# Mutating a nanobody against an acidic face of a helix-turn-helix protein

A protein surface that mixes carboxylates with exposed hydrophobic side chains poses an awkward chemical problem. Carboxylates give up their water reluctantly unless offered a charge or a hydrogen bond, while the nonpolar groups beside them favor close, dry packing. The site examined here, on an HTH cro/C1-type domain-containing protein from Eubacteriales, was such a surface. All structures and binding outcomes described below came from computation, not experiment.

Target sequence: MQKKEIIEITDYPIYYVDIMPVMEAKGISKNSLCRMTGIAYNALQRYCKSEIKRVDLDVISRICKALECDISEIIIKDED

Starting nanobody: QVQLVESGGGLVQAGGSLRLSCAASGSPRRFNRMGWYRQAPGKQRDFLAVIRSSGITIYADSVKGRFTISRDNAKNTAYLQMNSLKVEDTAVYYCAARYVRDDGEDYWGQGTQVTVSS

Folding the sequences together gives this model.
């Protein structure tokens, strides 16, 4: 019986949420985005501050619809 | 300590051009994004453009086609090329930079005056 090799990923790219540049470019305030998406202000604030490490795909979908942008414009690969 | 210093402002006639620079010092690593804003007397600060470390740019509609943001990652420096300047572009121009990944802070320069005369 051959022992199965355990492969562990330890060096991987980091992605982060950064919606503020798209909001600013389109002139959409936090309050307006809340009204458009139905997302609670405190939750949206954490997206604006990039404090989110886990995302609800439904929330991301509503934000992208409201901002008329693709997911790649607000979920960013850290190139460092 | 991190410090952002804007330069390249001044007096220019309408239709003219200026190139602003924003040099970062004291930063141990590259900012996730660098951007330009402006504020005219009595008005709120306006977003103009941002550039991500990848080189991807985002512009306000009001300056698209006239202004170009760029950056030199090795020098940790951002630039704003401003063409076809109008009197309405008169403002103090601010550089901003942000580390996003580590819950980082926004850093702001002191601003540089741009005055466009007719």

Residues were numbered sequentially along each chain, without an antibody numbering scheme.

In the starting model, the binder's Arg33 and Arg52 formed salt bridges with target Asp18, while Arg30 and Arg101 paired with target Asp80 and Asp78. Binder Tyr37, Phe47, Val50 and Ile58 covered the target helix bearing Pro21, Glu24 and Ala25, and binder Asn32 and Val100 lay against target Tyr16. Each round was made from, and compared with, the best design so far, called the current lead.

## Round 1: S53K

Predicted affinity rose with S53K in CDR2. The serine had only grazed target Glu79, whereas the lysine formed a salt bridge with Asp78, and binder Asn32 gained a hydrogen bond to the same aspartate. A long, cationic side chain probably suited the target's acidic tail better than a short, neutral one. This variant became the current lead.

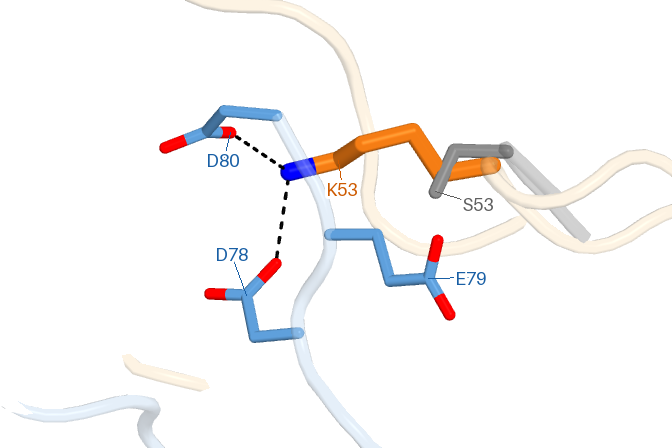
S53K beside target Asp78, Glu79 and Asp80, with the old side chain in gray, the new one in orange and target residues in blue. Only one of the repeated predictions is pictured each time, with dashes for its possible hydrogen bonds; the discussion ignores those that don't recur across predictions.

## Round 2: R30N, R52K and R98V

The combination of R30N, R52K and R98V was predicted to bind far worse and was discarded. In CDR1, Asn30 gave up the arginine's salt bridge and backbone hydrogen bond with target Asp80. In CDR2, Lys52 kept the positive charge but lost the salt bridge to target Asp18 and the hydrogen bonds to the backbone of Asp18 and Glu73, perhaps because an amine cannot span as many acceptors as a guanidinium. In CDR3, Val98 lost contact with target Lys49. The damage could not be assigned to any one mutation.

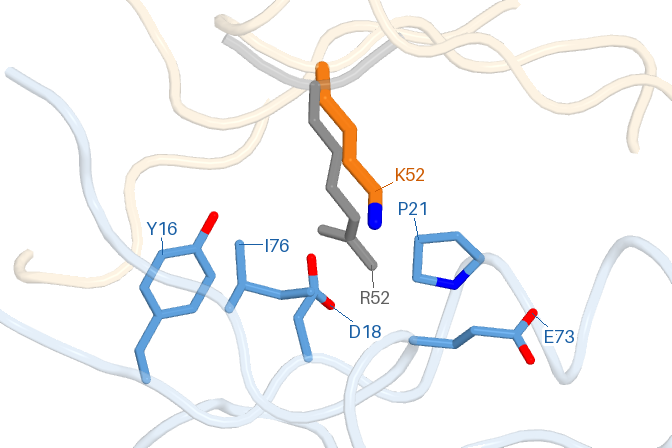
R52K among target Tyr16, Asp18, Pro21, Glu73 and Ile76.

## Round 3: N32D, K53S and I56L

Together, N32D, K53S and I56L were expected to hurt, and the current lead stood. Ser53 surrendered the salt bridge to target Asp78. Asp32, in CDR1, hydrogen-bonded to target Tyr16 but brought a negative charge close to Asp18. Leu56 gained packing on target Glu73 and CDR3 picked up contacts, while the binder's Arg30, Arg33 and Arg52 lost some. Making the binder more negative opposite an acidic surface was a plausible cause of the decline.

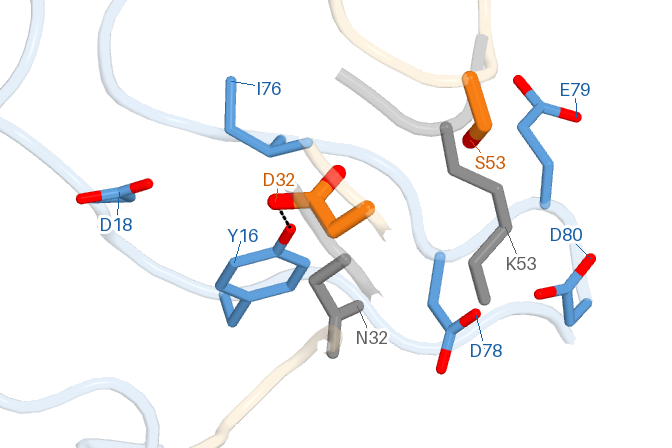
N32D and K53S near target Tyr16, Asp18 and Asp78.

## Round 4: R33Y

Predicted affinity fell steeply with the single CDR1 mutation R33Y, which was not kept. The tyrosine hydrogen-bonded to target Tyr16 and Asp18 and packed on both and on Pro21, but it could not reproduce the arginine's salt bridge to Asp18. Binder Arg52 also lost its bridge to that aspartate, and Arg98 its hydrogen bond to the backbone of target Lys49. The added neutral contacts apparently could not repay leaving Asp18 without a counter-charge.

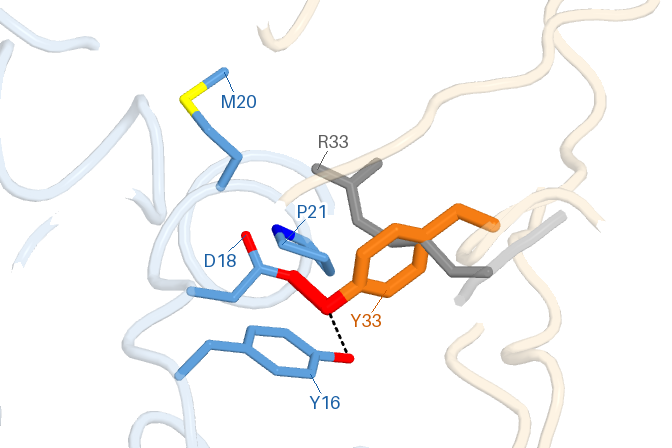
R33Y against target Tyr16, Asp18 and Pro21.

## Round 5: R30L, I58V, Y59R and G104W

A variant carrying R30L, I58V, Y59R and G104W was much less likely to bind, by the model, and was dropped. Leu30 lost contact with target Asp80. In CDR2, Val58 still rested on target Pro21, and Arg59 skimmed Ala25 as the tyrosine had. Trp104, in CDR3, added packing on target Ser50, while binder Arg52 lost its hydrogen bond to the backbone of Glu73. These changes did not single out a cause for so large a loss.

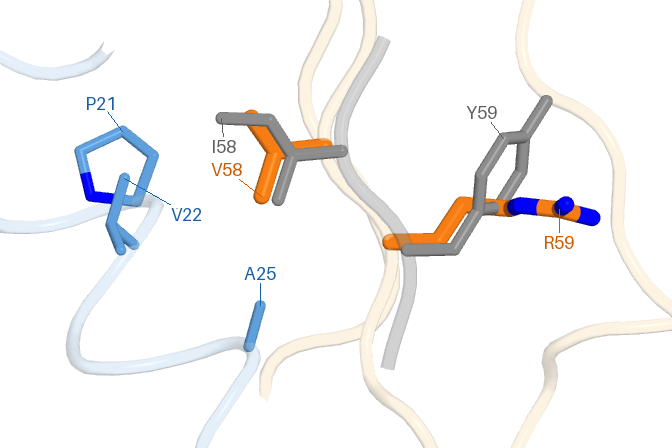
I58V and Y59R beside target Pro21, Val22 and Ala25.

## Round 6: R30I

R30I left predicted affinity about the same, so the current lead was retained. The arginine's salt bridge, backbone hydrogen bond and packing with target Asp80 all vanished, and the isoleucine made no lasting contact. Asp80 is the last residue of the chain and is probably mobile and well hydrated, which would make pairing with it worth little. This suggested that the large losses in rounds 2 and 5 had arisen mainly at other positions.

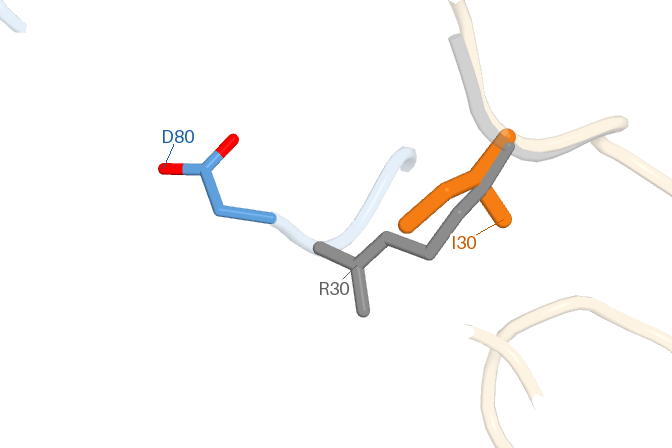
R30I near target Asp80.

## Round 7: R30K

R30K was predicted to bind about as well as the current lead and did not replace it. The lysine preserved the charge but only brushed target Asp80. With arginine, lysine and isoleucine performing alike, position 30 appeared to contribute little.

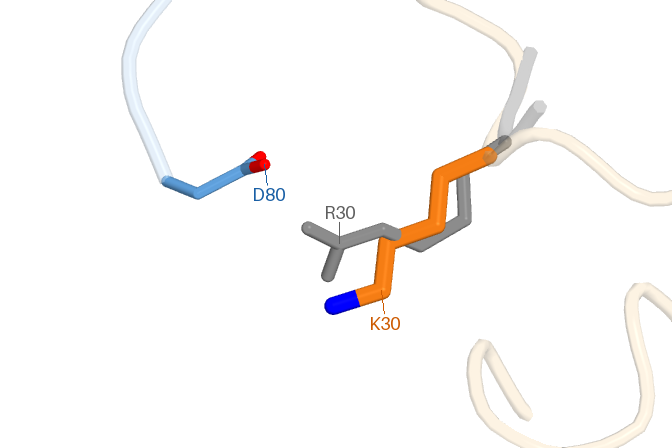
R30K near target Asp80.

## Round 8: R33F

R33F was expected to hurt badly and was rejected. The phenylalanine packed on target Pro21 and Ile76 but offered Asp18 neither a charge nor a hydrogen bond. Binder Arg52 again lost its salt bridge to Asp18, and Val50 and Arg30 lost packing on target Pro21 and Asp80, respectively. Both aromatic replacements thus pointed to a need for the charge, and perhaps the slender shape, of Arg33.

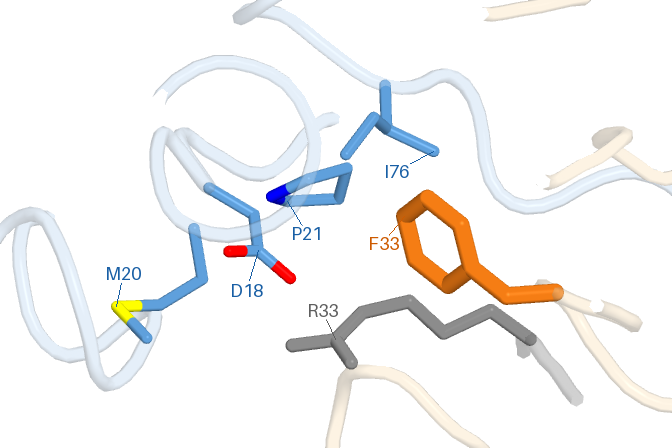
R33F among target Asp18, Pro21 and Ile76.

## Round 9: R52Y, S54N, I56L and E105D

The set R52Y, S54N, I56L and E105D was predicted to bind better and became the current lead. Tyr52 exchanged the arginine's salt bridge and backbone hydrogen bonds for a hydrogen bond and packing with target Asp18, and kept the contact with Ile76. Where Ser54 had made no steady contact, Asn54 hydrogen-bonded to the backbone of target Lys77 and packed on Glu79, with which it also formed a main-chain hydrogen bond. Leu56 reached target Glu73, and binder Ile58 gained Val22, while position 105 in CDR3 stayed clear of the target.

The closer fit of CDR2 probably explained the gain, although no mutation was isolated. Asp18 evidently did not need a second arginine in this setting, with Arg33 still present.

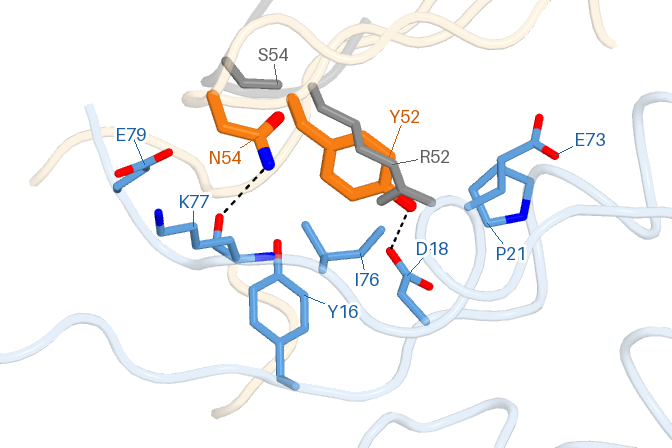
R52Y and S54N with target Asp18, Ile76, Lys77 and Glu79.

## Round 10: R33P, Y52W, L56I and I58G

Predicted affinity fell sharply with R33P, Y52W, L56I and I58G, and the variant was abandoned. The model could not place it on the target with confidence, so no new contacts could be read. The mutations removed both side chains that had bonded to target Asp18, altered the one resting on Glu73 and deleted the one covering Pro21 and Val22. Losing Arg33 had been costly before, but its share here was unknown.

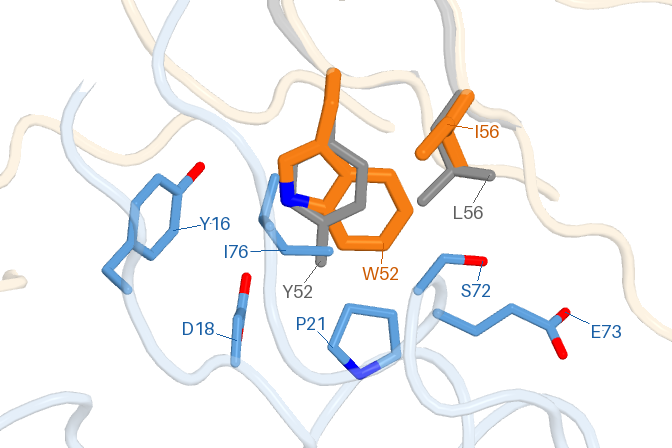
Y52W and L56I, with the variant laid onto the earlier design's pose, near target Asp18, Glu73 and Ile76.

## Round 11: G104P

G104P made no appreciable difference to predicted binding and was not adopted. The glycine had scarcely reached target Lys49, and the proline made no stable contact. Binder Val100 and Arg101 gained packing on target Asp18 and Asp78, while Arg33 lost its packing on Asp18. This part of CDR3 seemed to lie at the margin of the interface, where a rigid residue was tolerated.

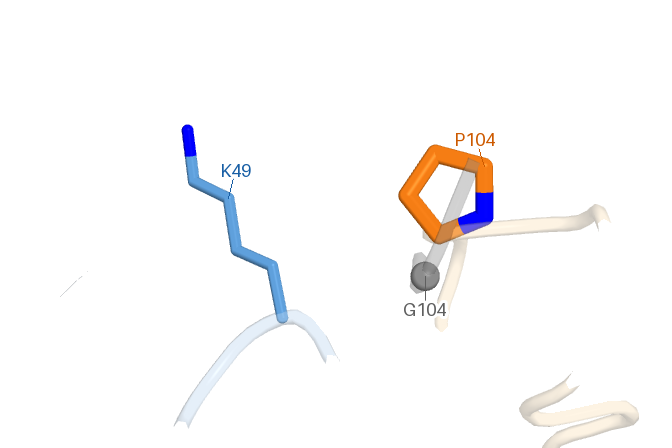
G104P near target Lys49.

## Round 12: N32D, Y52R, K53S and G104P

With N32D, Y52R, K53S and G104P, the nanobody was less likely to bind, by the model, and the current lead remained. Arg52 recovered its earlier bonds to target Asp18 and Glu73, but Ser53 lost salt bridges to Asp78 and Asp80, and binder Asn54 lost its main-chain hydrogen bond with Glu79. Asp32 still packed on target Tyr16 while placing a like charge near Asp78. Pro104 again made no steady contact. As in round 3, pairing N32D with K53S accompanied a decline, consistent with an electrostatic penalty.

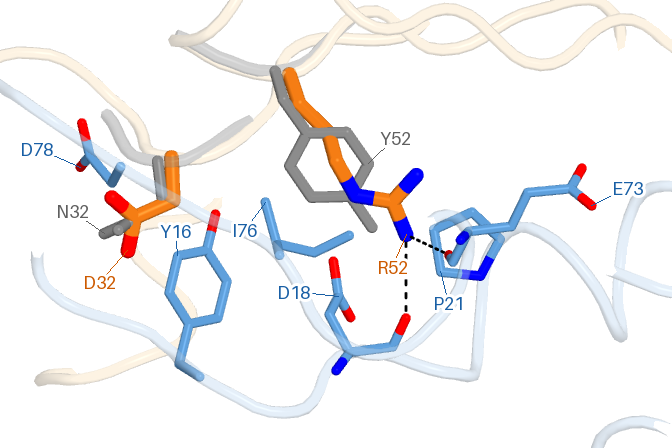
Y52R and N32D with target Tyr16, Asp18, Glu73 and Asp78.

## Round 13: R30I, G104P and D106P

R30I, G104P and D106P were together expected neither to help nor to hurt, and were not carried forward. Ile30 again lost the salt bridge to target Asp80, Pro104 only grazed Lys49, and CDR3 position 106 made no steady contact before or after. Binder Arg98 gained a salt bridge to target Asp18, while Asn32 and Arg33 lost packing on Tyr16 and Asp18, respectively. The result agreed with the earlier tolerance at positions 30 and 104.

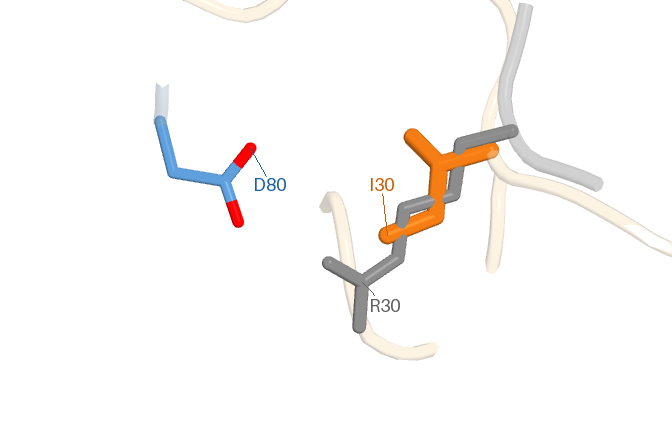
R30I near target Asp80.

## Round 14: R101S, D103G and D106P

Predicted affinity rose with the CDR3 mutations R101S, D103G and D106P, making this variant the current lead. Ser101 lost the arginine's packing on target Ile14, Gly103 came only lightly against Lys49, and Pro106 stayed away from the target. Binder Arg98 gained a salt bridge to Asp18, but that bridge had also appeared in round 13 without benefit, so the contacts did not fully explain the gain. Removing two carboxylates near an acidic target, or changing the loop's preferred shape, may have contributed.

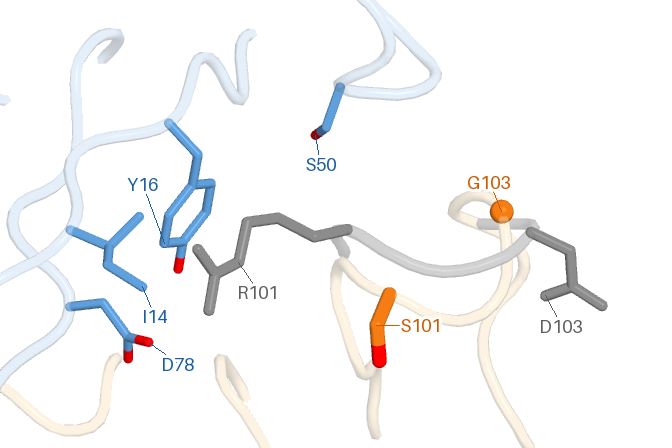
R101S and D103G near target Ile14, Tyr16, Ser50 and Asp78.

## Round 15: Y52L

Y52L was predicted to bind worse and was set aside. The tyrosine had packed on target Tyr16, Asp18 and Ile76 and hydrogen-bonded to Asp18, whereas the leucine kept only the Ile76 contact. Hydrophobicity alone seemed insufficient here. Tyrosine, like the arginine before it, combined a broad packing surface with a polar tip that reached the aspartate.

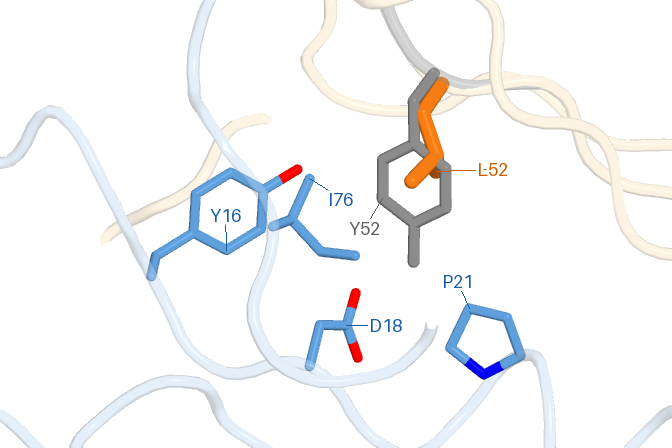
Y52L among target Tyr16, Asp18 and Ile76.

## Round 16: I58Y

Predicted affinity fell with I58Y, and the current lead was unchanged. The tyrosine kept the isoleucine's packing on target Pro21 and Val22 and added Ala25, but binder Asn32 lost its contact with target Tyr16. The larger ring may have shifted the nanobody, extending one patch at the expense of another.

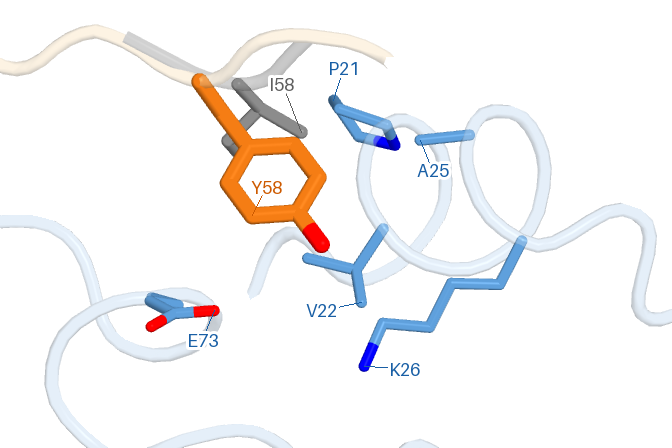
I58Y against target Pro21, Val22 and Ala25.

## The final design

The best design was that of round 14, which carried R52Y, S53K, S54N, I56L, R101S, D103G, E105D and D106P. It was predicted to bind far better than the starting nanobody, and its interface was modelled with confidence.

Final sequence: QVQLVESGGGLVQAGGSLRLSCAASGSPRRFNRMGWYRQAPGKQRDFLAVIYKNGLTIYADSVKGRFTISRDNAKNTAYLQMNSLKVEDTAVYYCAARYVSDGGDPYWGQGTQVTVSS

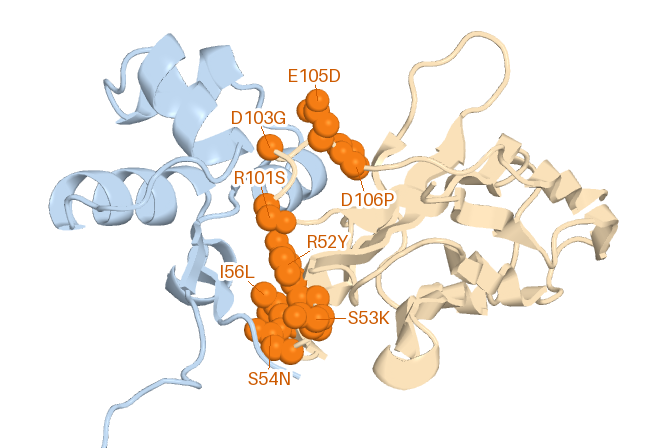
The final complex, with the target in pale blue, the binder in pale orange and the side chains that differ from the start as orange spheres.

## What the target wanted from a binder

The predictions favored an interface centered on target Asp18, met by an arginine at binder position 33 and a large hydrogen-bond donor at position 52. Tyrosine served well at 52, where it also covered target Tyr16 and Ile76. Toward the acidic tail, they favored Lys53 opposite Asp78. The best design also used Asn32 against target Tyr16 and Asp78, Asn54 along the backbone of Lys77 and Glu79, Leu56 on Glu73, and Arg98 at Asp18, Lys49 and Ser50, although none of these was tested alone.

On the target helix, the predictions favored the aliphatic Ile58 over a tyrosine against Pro21 and Val22. Binder Tyr37, Phe47 and Val50 completed that patch but were never varied.

The mutations to avoid were aromatic replacements of Arg33, a purely aliphatic leucine at 52, an aromatic ring at 58 and, less certainly, an aspartate at 32 combined with loss of Lys53. Position 30 tolerated isoleucine or lysine, and position 104 proline. Overall, the predictions rewarded positive charge placed at target Asp18 and Asp78, and were largely indifferent to the binder's Arg30 pairing with the terminal Asp80.